Interviewer: The binder covers an exposed strand near the start of its target, a PIN domain-containing protein from Nostocaceae, along with the helices around that strand.

The target sequence is: MRVVLDVNVWVSGLLWRGVPGKIFDLAAANKITIYTSEPILADVEEILVRKKFQARINTLNTSVKELLSIIKHRSVEY

The 68-residue minibinder starts as: QSIEEQKKELEKILGDSFVITKTAKGPSKNTTKRSQKAIKKIVKDGNAFPISFRKKSSYPPEFLKFLQ

Structure prediction before any mutation:
């Protein structure tokens, strides 16, 4: 099954997991394939670099680079 | 499995927080025109289900605050 995630679903799932985390788990189990592309990744990155999200990213002990790597590992670029 | 059955299974797992439609969702404040076109292309040419939040109350509260 093929899906494509809206930018806000990516950001929400990466920073707070929640219900979007179930989508990531399905992809990790090879139950679905998440498609993305460069424009979607660029929009996600642009949001993640905003100052107001940096406190959350620091709380998670991660970085924007690592979060983008998670997207690339969890999805197929179209 | 039919496309309809696959969609119902995914909706069952994800619940009411998300919209899974045949067509790309319209623009959101965090999605550029480039990204909307890319999503539409993946839906049409990649035969993929687009997933977006059903409504603003479906977002994490902290994220919703930063959207508006």
């Amino acid at each position: 099954m093929r899906v494509v995630l809206d930018v806000n679903v990516w950001v929400s799932g990466l920073l707070w997991r929640g219900v979007p985390g179930k989508i990531f788990d399905l992809a990790a189990a090879n139950k679905i394939t998440i498609y993305t592309s460069e424009p979607i990744l660029a929009d996600v990155e642009e949001i993640l670099v905003r100052k107001k999200f940096q406190a959350r990213i620091n709380t998670l002990n991660t970085s924007v680079k690592e979060l983008l790597s998670i997207i690339k590992h969890r999805s197929v670029e179209y | 499995q039919s496309i309809e059955e696959q969609k119902k299974e995914l909706e069952k797992i994800l619940g009411d927080s998300f919209v899974i439609t045949k067509t790309a969702k319209g623009p959101s404040k965090n999605t550029t025109k480039r990204s909307q076109k890319a999503i539409k292309k993946i839906v049409k040419d990649g035969n993929a289900f687009p997933i977006s939040f059903r409504k603003k109350s479906s977002y994490p509260p902290e994220f919703l605050k930063f959207l508006q």

How does it sit on that surface?

Designer: Its second strand pairs with target residues R2 to D6, while its helices cover the flanks. All structures here are computed, and each effect comes from comparing predicted interfaces, with nothing measured. Substitutions are always in the binder, and the residues they touch are the target's.

Interviewer: The first variant has I51->L and E62->D. I51 pairs with the target strand and contacts V3, L5 and I23, while E62 hydrogen-bonds to W16.

Designer: Predicted affinity is essentially unchanged, so the start remains the working design. L51 gives up I23 and a backbone bond to D6, and D62 rests on W16 without bonding. The interface apparently absorbs these losses.

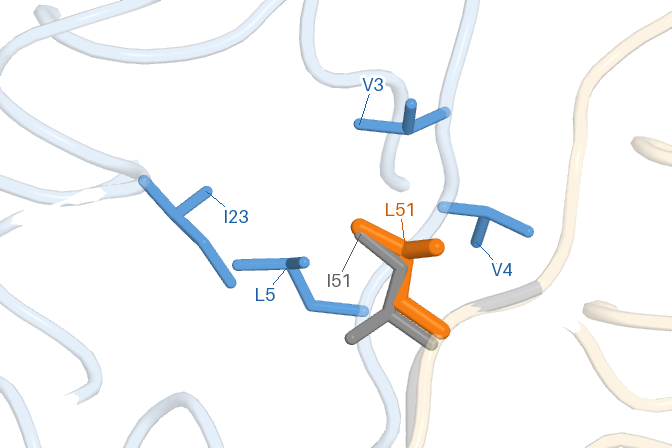
I51->L near target V3, L5 and I23, with the old side chain gray, the new one orange and target residues blue. Throughout, dashed lines are the polar contacts of just the one model drawn; the text goes by what most predictions agree on, which may be fewer bonds.

Interviewer: What about P50->Y? The proline only grazes V4.

Designer: It is predicted to strengthen binding greatly and enters the working design. Y50 lies against V4 and D6 and hydrogen-bonds to D6. Those contacts probably help, as may removing a proline from a strand.

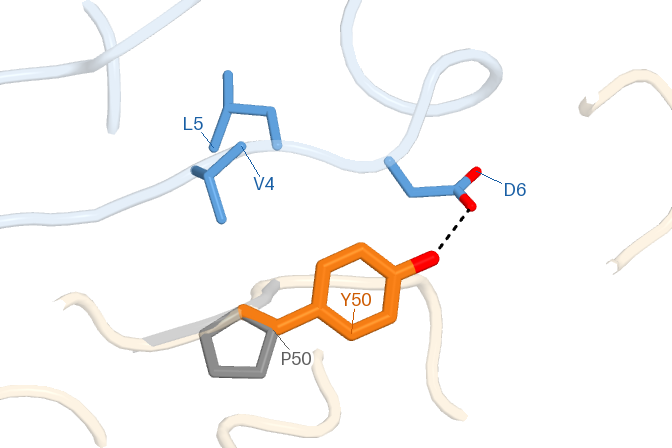
P50->Y beside target V4, L5 and D6.

Interviewer: Next come S17->G and I42->L. S17 touches V19, and I42 sits against V4, Y35 and Y78.

Designer: The pair scores below the working design. G17 loses V19, while L42 keeps its partners and adds T36. A looser loop or leucine's different shape could be responsible.

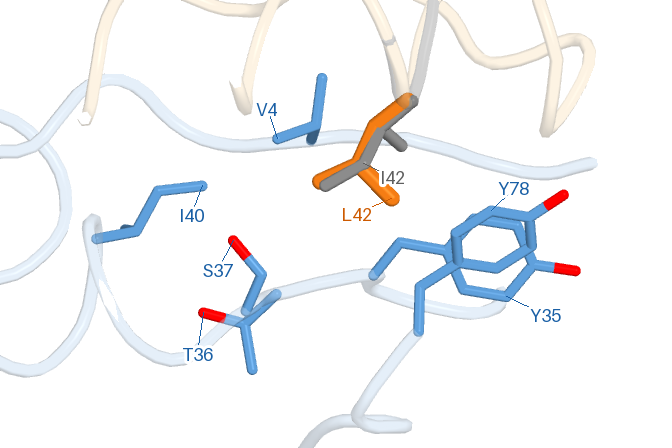
I42->L among target V4, Y35, T36 and Y78.

Interviewer: And N30->E with F53->Y? N30 bonds to N8 and touches I47, and the binder's F53 covers N8, V9, S12 and P20.

Designer: Predicted affinity is higher, and both are kept. E30 preserves the N8 bond and also lies against that residue, while Y53 adds a hydrogen bond to S12. Either could be making better use of this partly polar patch.

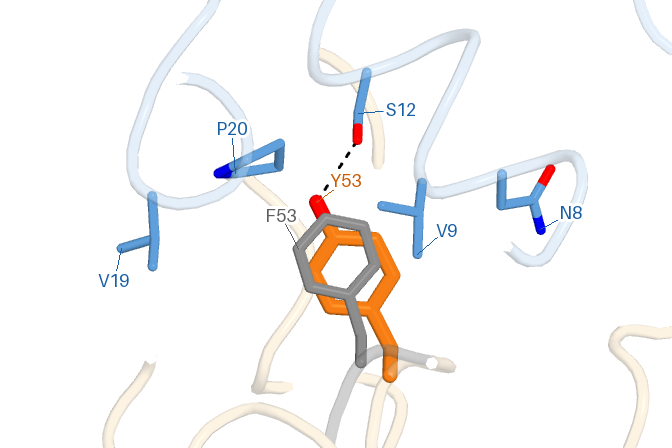
F53->Y near target N8, V9, S12 and P20.

Interviewer: Suppose E9->S accompanies Y53->S. E9 brushes M1, and Y53 contacts V9 and bonds to S12.

Designer: That is expected to reduce affinity. S9 has no steady partner, and S53 hardly reaches V9. Losing the ring and its bond seems the likelier cause, though it is not isolated.

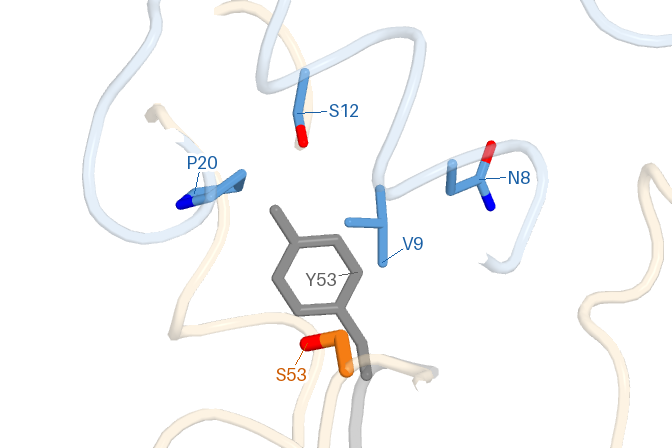
Y53->S near target N8, V9 and S12.

Interviewer: How do L10->F and T31->G fare? L10 rests on M1, and T31 hydrogen-bonds to D6.

Designer: They bring a large predicted loss. F10 reaches M1, V3, L26 and I32, but G31 drops the D6 bond. That missing bond, or crowding by the ring, may outweigh the added packing.

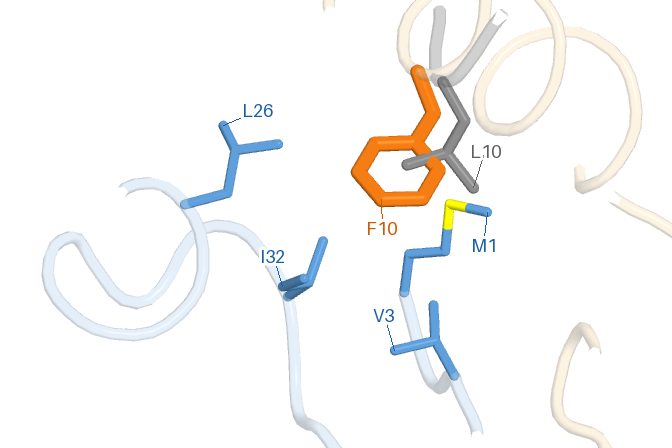
L10->F among target M1, V3, L26 and I32.

Interviewer: Take F49->L alone. F49 makes backbone bonds to R2 and V4.

Designer: It scores level with the working design, and F49 stays. Leucine makes the same bonds, which suggests the ring contributes little.

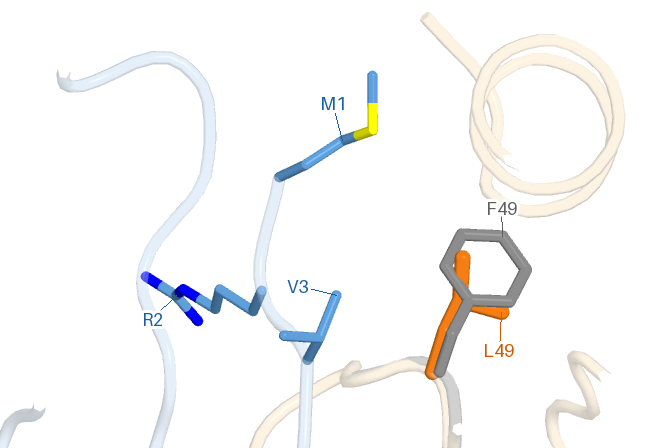
F49->L beside target M1, R2 and V3.

Interviewer: What does E30->L do? The glutamate bonds to N8 and contacts I47.

Designer: It is predicted to weaken binding. Leucine touches both residues but cannot hydrogen-bond through its side chain, so the amide of N8 probably prefers a polar partner.

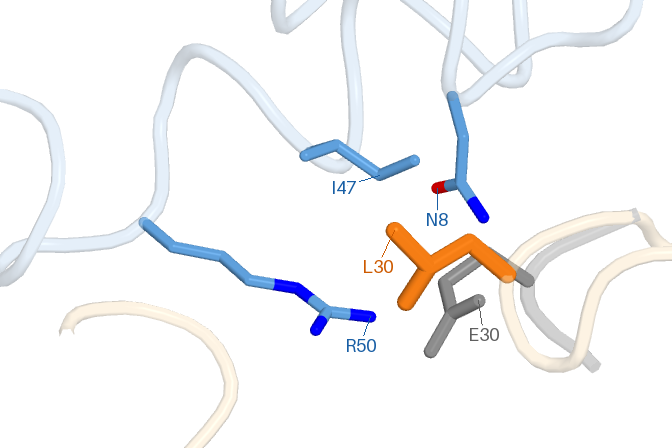
E30->L near target N8, I47 and R50.

Interviewer: Now L14->E and I51->F. L14 lies on I23, and I51 contacts V3, L5 and I23.

Designer: Predicted affinity is much lower. E14 has no stable contact, and F51 trades V3 for V9 while keeping its backbone bonds. A charge beside a hydrophobic patch is a plausible cause, as is the bulkier ring.

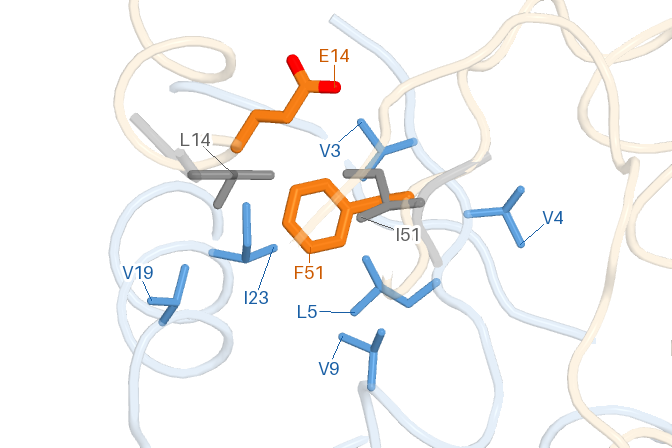
L14->E and I51->F around target V3, L5, V9 and I23.

Interviewer: Consider T32->S with G46->N. T32 bonds to D43 through backbone and side chain, and G46 makes a backbone bond to Y78.

Designer: This is a predicted gain, and the working design takes both. S32 retains the D43 bonds. N46 bonds to R2 through its backbone, hydrogen-bonds to Y35, and nestles against Y35 and Y78. Filling that space may explain it, though the serine could contribute.

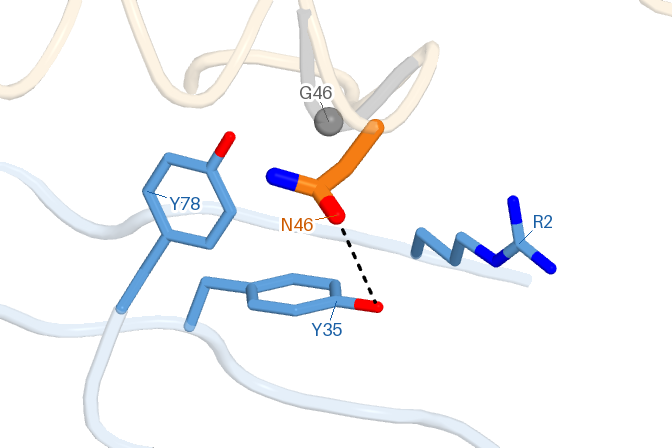
G46->N beside target R2, Y35 and Y78.

Interviewer: What happens with S35->I and N46->R? The binder's S35 bonds to D43 and the backbone of P39 and I40, and N46 bonds to Y35.

Designer: The variant scores far below the working design. I35 loses all of serine's hydrogen bonds, and R46 touches both tyrosines without bonding to Y35. Both sites probably suit compact polar residues.

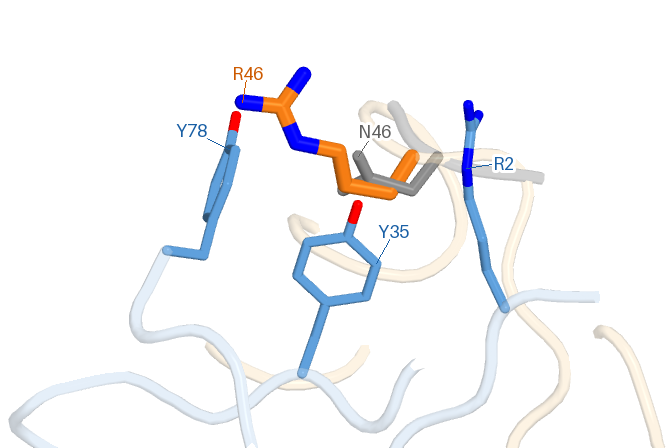
N46->R beside target R2, Y35 and Y78.

Interviewer: And I13->T with E30->R? I13 contacts K22 and L26, and E30 holds N8 and I47.

Designer: Together they are expected to reduce affinity. T13 keeps only L26, and R30 just skims N8. Thinner packing and the lost N8 bond could each matter.

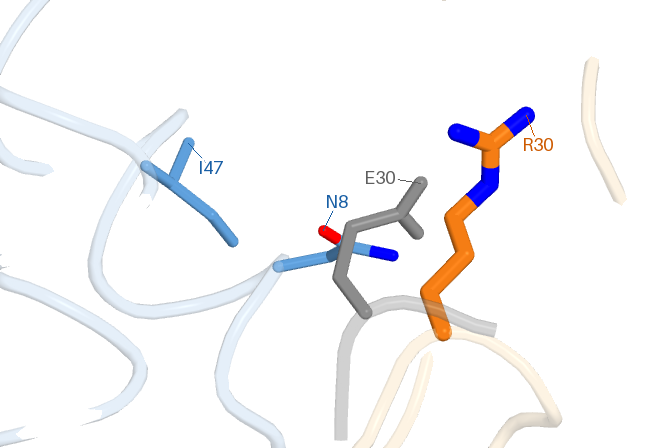
E30->R near target N8 and I47.

Interviewer: Another variant pairs L14->Q with E30->S. L14 now covers V19 and I23, and E30 bonds to N8.

Designer: The predicted loss is large. S30 still bonds to N8 and touches I47, whereas Q14 loses I23. That points toward position 14, without excluding a cost from the shorter serine.

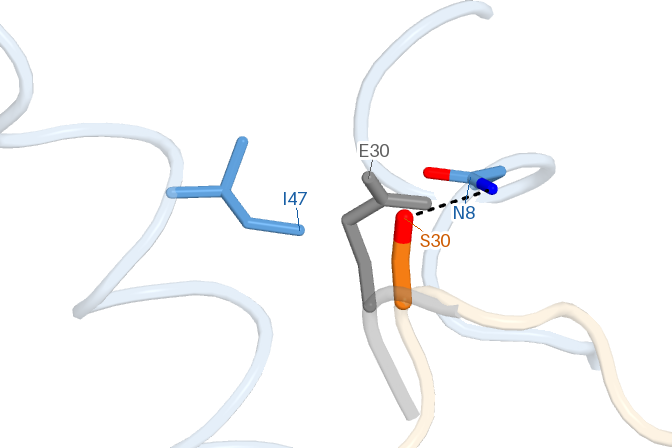
E30->S near target N8 and I47.

Interviewer: What of L10->Q by itself? L10 now contacts M1 and V3.

Designer: It is predicted to weaken binding sharply. Glutamine keeps M1 but loses V3, and neighboring contacts shift. Its amide likely fits poorly on this nonpolar surface.

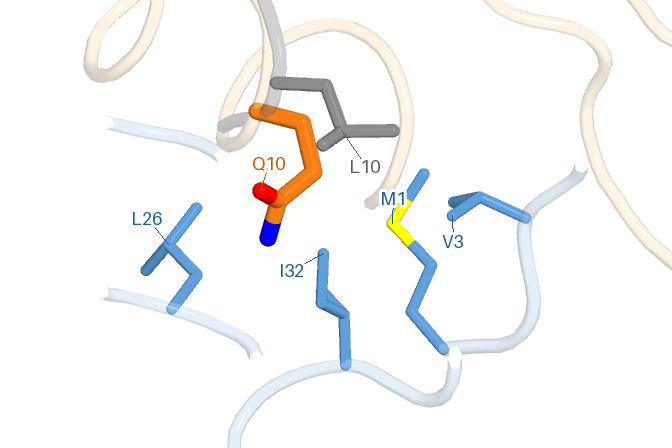
L10->Q among target M1, V3, L26 and I32.

Interviewer: Then A48->L and Y59->T. A48 touches R2 and V3, and Y59 lies against N8 and bonds to it.

Designer: Predicted affinity falls a long way. L48 adds V4 and Y35, but T59 has no lasting target contact. The cost may come from uncovering N8, from wedging leucine beside the strand, or from both.

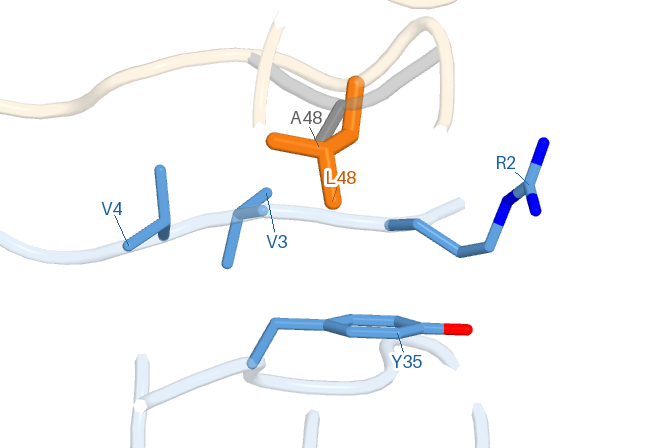
A48->L beside target R2, V3, V4 and Y35.

Interviewer: How about E9->Y with L14->A? E9 touches M1, and L14 spans V19 and I23.

Designer: This scores well below the working design, a large drop. Y9 moves to L26, while A14 scarcely meets V19. All three replacements of L14 lose I23 and accompany large predicted losses, which implicates the leucine, although each comes with a second substitution.

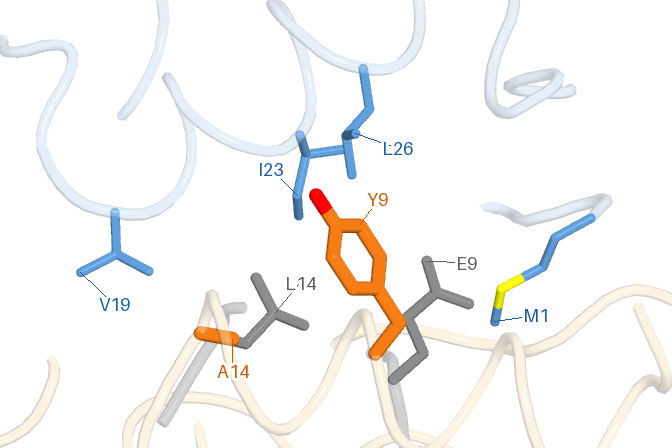
E9->Y and L14->A near target M1, V19, I23 and L26.

Interviewer: And R34->K with F49->N? R34 rests on P39, and F49 pairs with R2 and V4.

Designer: Predicted affinity is lower. Both new residues keep those contacts, so the direct interactions don't explain it. Asparagine's weaker preference for strands is one possibility.

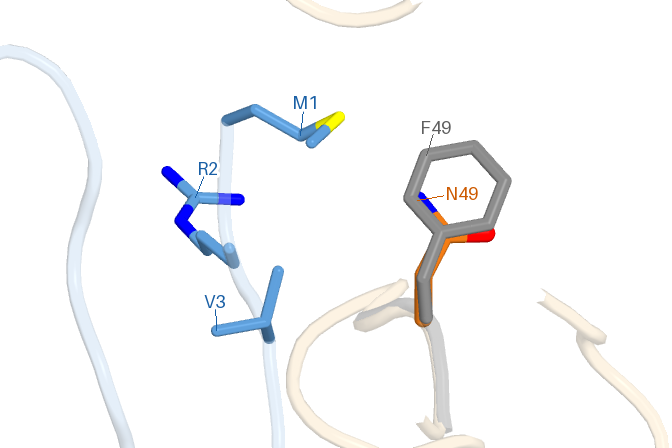
F49->N beside target M1, R2 and V3.

Interviewer: What about F49->Y, at that same backbone link to R2 and V4?

Designer: No real change is predicted, so it is not adopted. Y49 keeps the pairing and adds contact with M1, again suggesting that the backbone does most of the work.

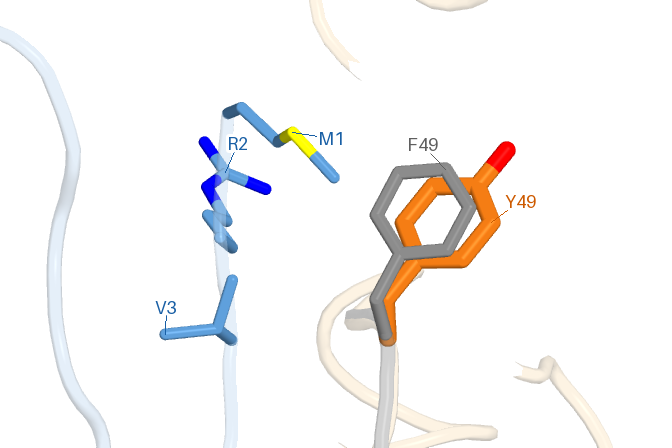
F49->Y beside target M1, R2 and V3.

Interviewer: Which design comes out best overall?

Designer: The one carrying N30->E, T32->S, G46->N, P50->Y and F53->Y. It scores far above the start, and its interface is predicted with confidence.

Its sequence is: QSIEEQKKELEKILGDSFVITKTAKGPSKETSKRSQKAIKKIVKDNNAFYISYRKKSSYPPEFLKFLQ

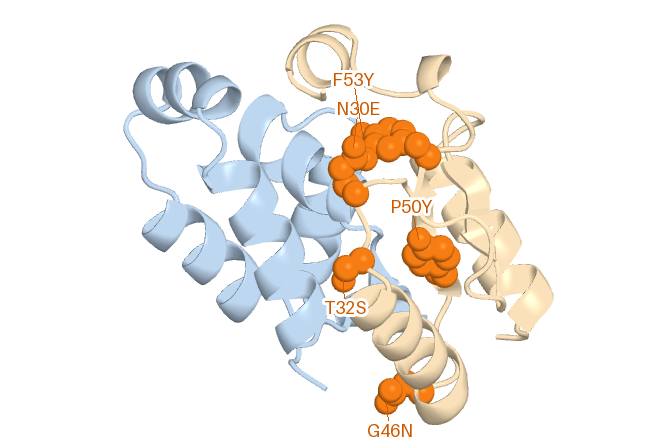
The final complex, with the target pale blue, the binder pale orange and side chains that differ from the start as orange spheres.

Interviewer: So what does this target want from a binder?

Designer: The predictions favor a strand paired with target R2, V4 and D6 through binder positions 49 and 51, with tyrosine at 50 reaching D6. Position 49 accepts phenylalanine, leucine or tyrosine. They also favor leucines at binder 10 and 14, covering target M1, V3, V19 and I23.

Elsewhere they favor hydrogen-bonding side chains on the binder: E30 and Y59 for target N8, Y53 for S12, T31 for D6, S32 and S35 for D43, and N46 for Y35. Much of that evidence comes from paired substitutions, so individual shares are uncertain.

They argue against polar or tiny replacements for the two leucines, proline at 50, and giving up those hydrogen bonds. Extra bulk at 10 or 48 adds contacts, yet appears only in variants with much lower predicted affinity.